# Substitutions in a minibinder against an Actinomycetes decarboxylase

The target is 2-oxo-4-hydroxy-4-carboxy-5-ureidoimidazoline decarboxylase from Actinomycetes.

Target sequence: MTTTRDTLLGCLSVPRWADDVLAGQPYADRPALLRAADAAARELTDEELDQALASHPRIGERGGERSRREQAGVDPAAGDTAERLAAGNAAYEERFGRVFLIRAAGRDAEEILGELDRRLRNDDVAERAEAVGNLREIALLRLEASL

Starting minibinder sequence: SELSPFERYARMAEIALEIARENADNPYIRDPIYNFLIDAWAMLSFLGYEGFLPEDVQEEARRRYAERNQ

Predicted structure:
Amino acid sequence: MTTTRDTLLGCLSVPRWADDVLAGQPYADRPALLRAADAAARELTDEELDQALASHPRIGERGGERSRREQAGVDPAAGDTAERLAAGNAAYEERFGRVFLIRAAGRDAEEILGELDRRLRNDDVAERAEAVGNLREIALLRLEASL
Amino acid sequence: SELSPFERYARMAEIALEIARENADNPYIRDPIYNFLIDAWAMLSFLGYEGFLPEDVQEEARRRYAERNQ
Repeated sequence: MTTTRDTLLGCLSVPRWADDVLAGQPYADRPALLRAADAAARELTDEELDQALASHPRIGERGGERSRREQAGVDPAAGDTAERLAAGNAAYEERFGRVFLIRAAGRDAEEILGELDRRLRNDDVAERAEAVGNLREIALLRLEASL
Repeated sequence: SELSPFERYARMAEIALEIARENADNPYIRDPIYNFLIDAWAMLSFLGYEGFLPEDVQEEARRRYAERNQ
């Protein structure tokens, strides 16, 4: 079982992590690859977290009134959820200086919004731990999907 | 079986891209829609749900994002 450096960097934009996973190739099977990727991701440093999140696309200006109105008209419930997440992400970036990330698989929208609200109240040390854990979980889901 | 709000949001972004392409000659219509597409893609990526968008839609969003940051 093998993967590529470009695939790995698409899952988690941390060169050390990608190179550590590549160095263990070939793997016996898919679970072995995922275990190695997980182990390497648990070693993320503060600098690696900051690098990975700095390269993540950011939401720009909040959608103009016209664009927001048009999308709300198409699906008001989905539009409302997205607007609440955008607002919460903006508050999170203001407080912590990085984008908000959460492994959303298996959660509904209200659970995700509730987690954002709770995490906005964390101190810096606690929130860095949350961010690392969520980034690792997302990276593993992305890697699993690529195989 | 029902689409989640995030899946529906991704569907909204796909439809919006079609409208932007149909209005390529009118930047007052098309450019706000491209900004919506970029923001939708970024938000879905925060959640690990960028895959709700087809790969060609993701590539369009990525390209437009790079242009916005130049």

All structures and binding outcomes described here come from computational prediction rather than measurement.

## 1. R68E

R68, in binder helix 3, hydrogen-bonds to the backbone of target R58. Reversing its charge is predicted to destabilize the complex greatly, so the starting design remains the parent. The mutant cannot be placed reliably on the target, perhaps because glutamate cannot donate the hydrogen bond that arginine supplies.

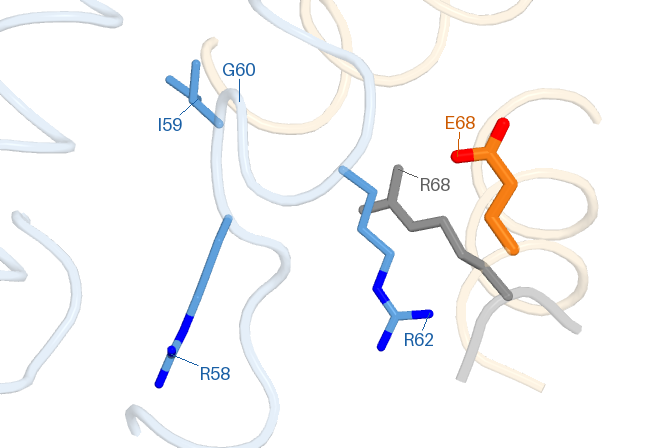
R68E near target R58, I59, G60 and R62, with the old side chain gray, the new one orange and target residues blue. Only one of the repeated predictions is pictured each time, with dashes for its possible hydrogen bonds; only those that persist from model to model count as bonds in the text.

## 2. P5A+F46Q

In binder helix 1, P5 rests against target T81. In helix 2, F46 contacts target H56, I59, N89, V99 and L101 and forms a backbone hydrogen bond with I102. The pair is computed to be favorable, and this mutant becomes the parent. A5 only grazes the target, while Q46 keeps the I102 bond and adds hydrogen bonds to target N89 and the F100 backbone. These bonds may help, but neither substitution is tested alone.

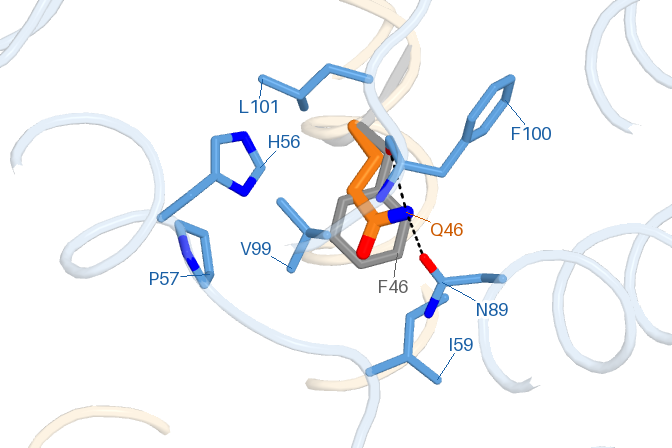
F46Q among target H56, I59, N89, F100 and L101.

## 3. R8W+Q46G

R8, in binder helix 1, forms a salt bridge with target D75, and Q46 occupies the pocket beside target N89. By the model, this mutant is far less likely to bind, and it is discarded. No dependable binding mode emerges. Losing the charge pair, emptying the pocket or loosening helix 2 with glycine could each contribute.

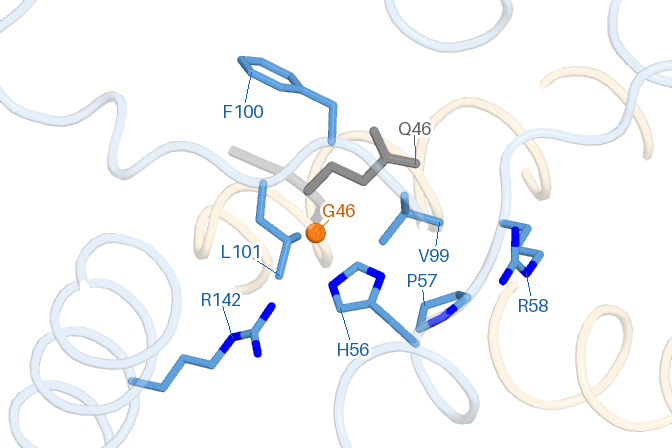
Q46G overlaid on the parent's pose, near target H56, F100 and L101.

## 4. A16E+M43I

A16, in binder helix 1, lightly touches target Q71, while M43 in helix 2 nestles among target I59, A82, L85 and A86. The combination is computed to be strongly unfavorable and is dropped. Its placement is uncertain. The β-branched isoleucine may lack methionine's reach, or glutamate may bring an unpaired charge to the interface.

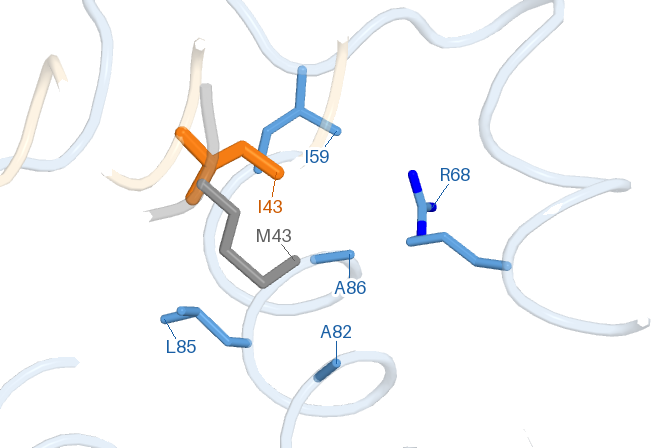
M43I overlaid on the parent's pose, near target I59, A82, L85 and A86.

## 5. L47F

L47, at the end of binder helix 2, lies against target L85 and A104 and shares a backbone hydrogen bond with A104. Phenylalanine is predicted to destabilize the complex severely, so leucine stays. The bound arrangement is unresolved. Since both residues are hydrophobic, the ring's size or rigidity is the likelier problem.

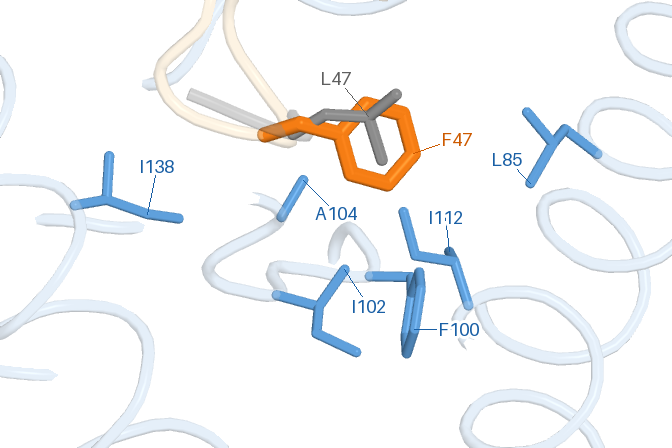
L47F beside target L85, I102, A104 and I112.

## 6. E2H+G48S

Both positions lie in binder loops: E2 has no persistent target contact, and G48 brushes target I102 and I138. The model finds the mutant much less likely to bind, and the parent stands. There is no trustworthy complex to inspect. The turn after helix 2 may need glycine's small size or backbone freedom, although E2H could also matter.

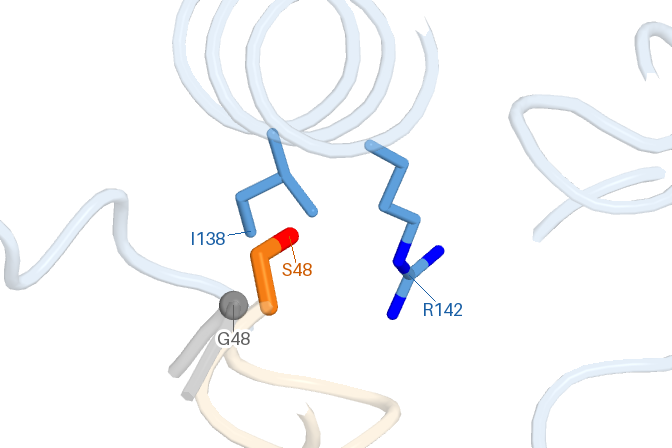
G48S overlaid on the parent's pose, near target I138 and R142.

## 7. F6N+G48A+E50P

F6, in binder helix 1, contacts target T81, A109 and I112. In the loop, G48 skims target I102 and I138, and E50 forms a salt bridge with target R142. Together the substitutions are computed to be highly unfavorable, and none is kept. The mutant finds no convincing position, possibly because it gives up aromatic packing and a charge pair while stiffening the loop.

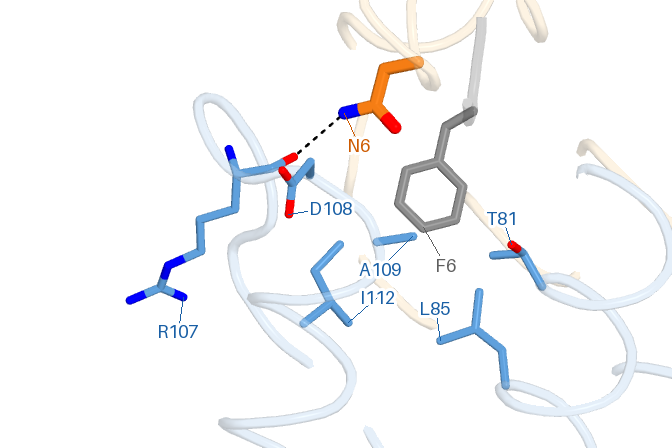
F6N beside target T81, L85, A109 and I112.

## 8. G51L

Binder loop residue G51 makes no consistent contact with the target. Leucine here is predicted to destabilize the complex, leaving the parent unchanged. L51 reaches target A145, but binder M12 loses its packing against target D75. The added contact may come at the cost of a shift elsewhere.

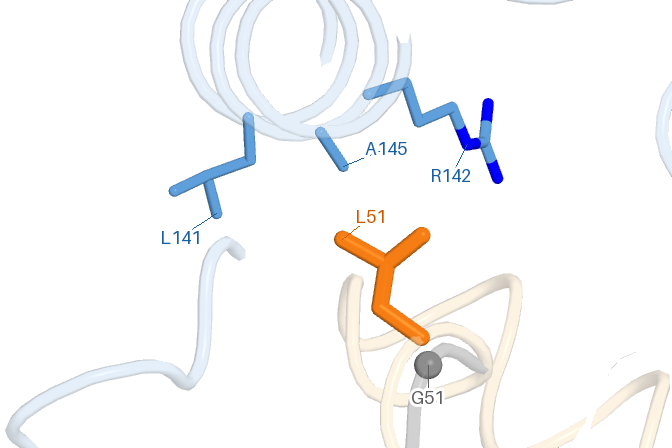
G51L near target L141, R142 and A145.

## 9. Q46M

Binder Q46 sits against target H56, I59 and L101 and hydrogen-bonds to N89 and the backbones of F100 and I102. Methionine is predicted to stabilize the complex greatly and is carried forward. M46 retains that packing and the I102 bond, trading the other hydrogen bonds for packing against target N89, V99 and F100. Binder R8 also gains contact with target A78. The pocket appears to prefer a flexible nonpolar chain, which costs less to remove from water than an amide.

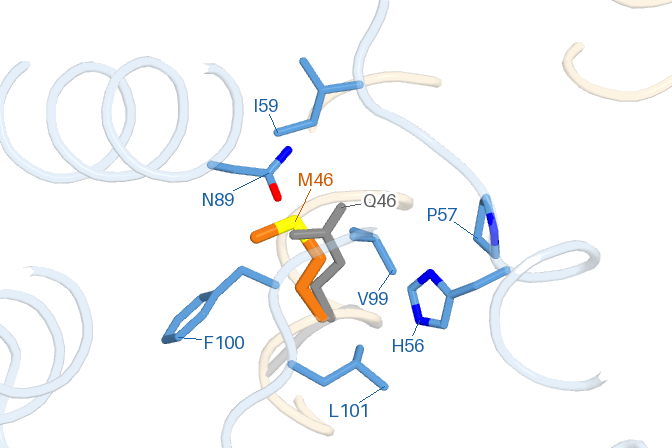
Q46M among target H56, I59, N89, V99, F100 and L101.

## 10. Y9E

Y9, in binder helix 1, covers target A82. With glutamate, binding is far less likely by the model, so tyrosine is retained. No reliable interface is obtained. A shorter, charged side chain is probably a poor partner for alanine's methyl group.

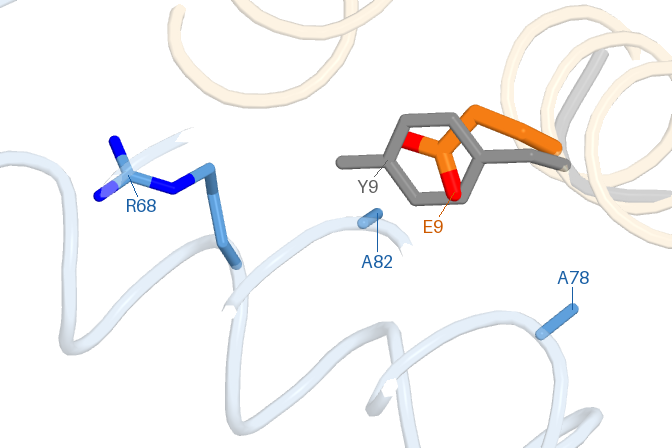
Y9E overlaid on the parent's pose, near target R68, A78 and A82.

## 11. F6L+F36I+D39P

Binder F6 contacts target T81, L85, A109 and I112. In helix 2, F36 lies along target S67, R68 and Q71, while D39 touches target I59, hydrogen-bonds to the G60 backbone and forms a salt bridge with target R68. The set is computed to be very unfavorable and is rejected. Its contacts cannot be assigned. Proline removes the charge and may distort the helix, but losing either aromatic ring could also be responsible.

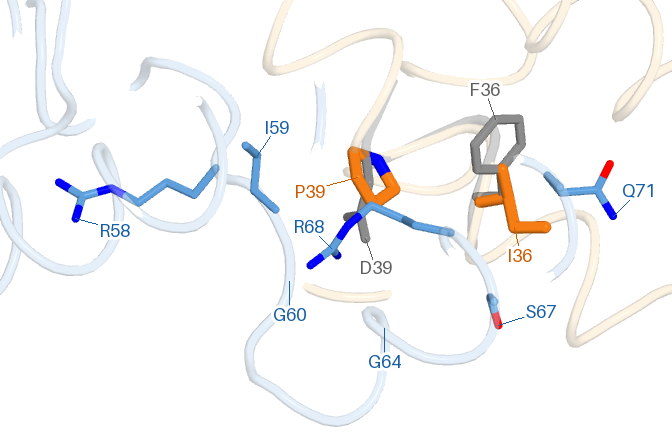
D39P and F36I overlaid on the parent's pose, near target I59, G60, S67, R68 and Q71.

## 12. A5I+Y49L+G51L

Binder A5 touches target T81. In the loop, Y49 lies against target A104 and A105 and hydrogen-bonds to their backbones, while G51 has no lasting contact. This mutant is more likely to bind, by the model, and becomes the parent.

I5 spans target A77, A78, T81 and A109. L49 keeps the packing without the hydrogen bonds, and L51 only grazes target A145. Binder Y9 gains contact with target A78, while binder F6 and R8 lose target T81 and A78, respectively. The broader packing of I5 is a plausible contributor, especially as G51L alone is unfavorable in an earlier parent, but the effects cannot be separated.

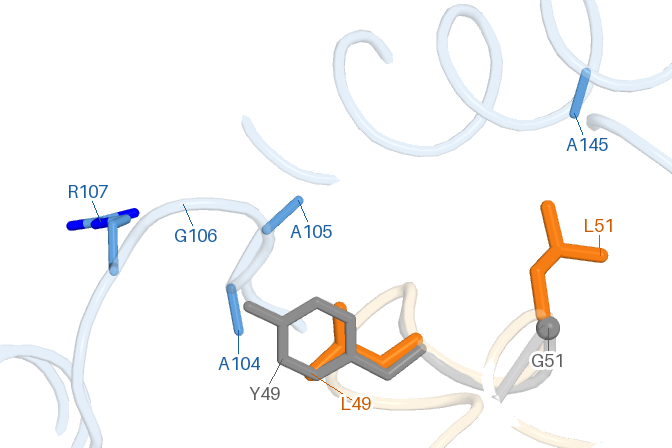
Y49L and G51L near target A104, A105 and A145.

## 13. F36R

Binder F36 rests on target S67, R68 and Q71. Arginine is predicted to destabilize the complex sharply and is not adopted. R36 holds no stable contact. Although binder L51 gains target L141 and R142, binder I5 loses target A77 and A78, and binder F6 loses target L85. Lost ring packing and repulsion from target R68 may tilt the binder.

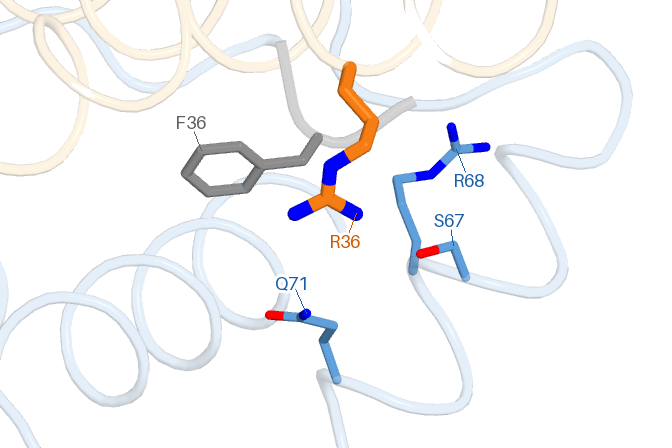
F36R beside target S67, R68 and Q71.

## 14. L49I

Binder L49 leans on target A104 and A105. Its isomer is computed to be strongly unfavorable, so leucine remains. The mutant has no well-defined bound position. Branching nearer the backbone might strain the loop, but the contacts do not explain so large an effect.

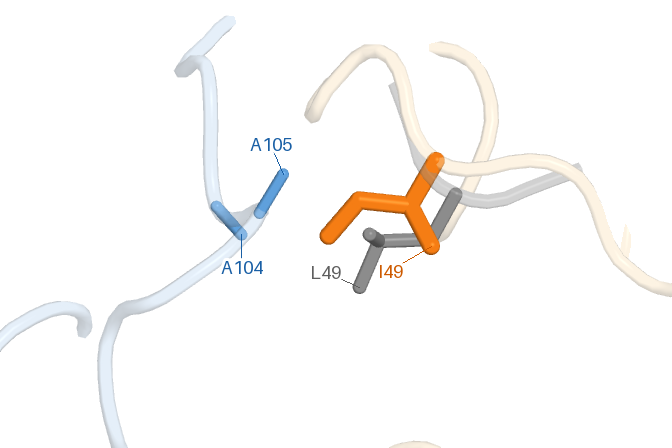
L49I overlaid on the parent's pose, near target A104 and A105.

## 15. N35L

N35, in binder helix 2, makes only glancing contact with target S67. The substitution is computed to be roughly neutral, and the parent is kept. L35 skims target R62, G63, G64 and S67, suggesting that neither side chain is buried enough to matter much.

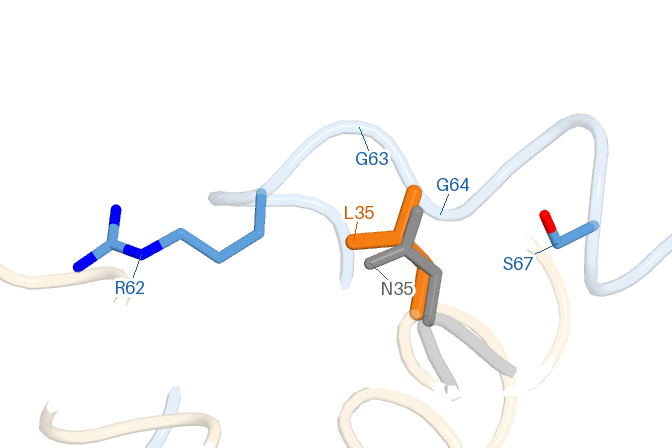
N35L near target R62, G63, G64 and S67.

## 16. M43F

Binder M43 fits among target I59, A82, L85 and A86. Phenylalanine makes binding less likely by the model, and methionine stays. F43 no longer contacts target A86, while binder I5 and L47 lose target A109 and L85, respectively. The rigid ring may fit less closely and push neighboring contacts apart.

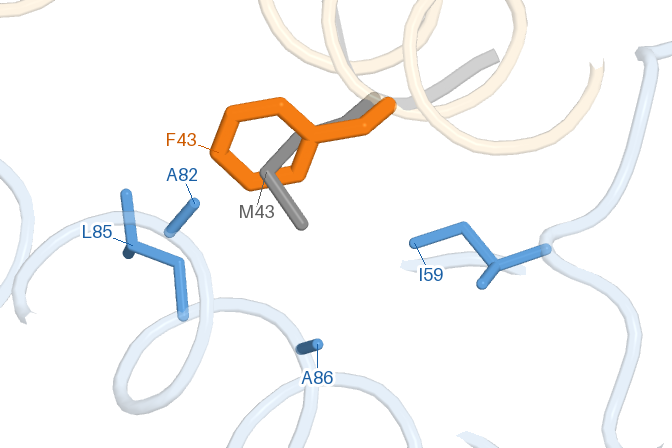
M43F among target I59, A82, L85 and A86.

## The final design and the target's preferences

The best design is mutant 12, which carries P5I+F46M+Y49L+G51L relative to the start. By the model it is far more likely to bind than the starting design, and its interface is predicted with confidence.

Final sequence: SELSIFERYARMAEIALEIARENADNPYIRDPIYNFLIDAWAMLSMLGLELFLPEDVQEEARRRYAERNQ

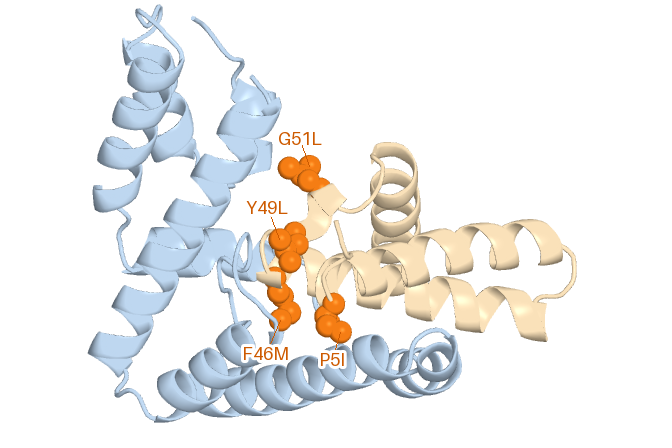
The whole final complex, with the target pale blue, the binder pale orange and side chains that differ from the start as orange spheres.

The predictions favor a core of nonpolar, nonaromatic side chains on binder helix 2: M43 against target I59, A82, L85 and A86, M46 in the pocket by target H56, N89 and F100, and L47 against target L85 and A104. Backbone hydrogen bonds to target I102 and A104 accompany this packing. Around the core, they favor aromatic residues at binder positions 9 and 36, and leucine over isoleucine at 49.

Support for binder I5, F6 and G48 comes only from combined substitutions, as does support for the salt bridges from binder R8, D39 and E50 to target D75, R68 and R142, respectively. Binder position 35 appears tolerant. The predictions argue against phenylalanine at binder positions 43 and 47, glutamate at 9 and 68, arginine at 36 and, less certainly, glycine or proline within helix 2.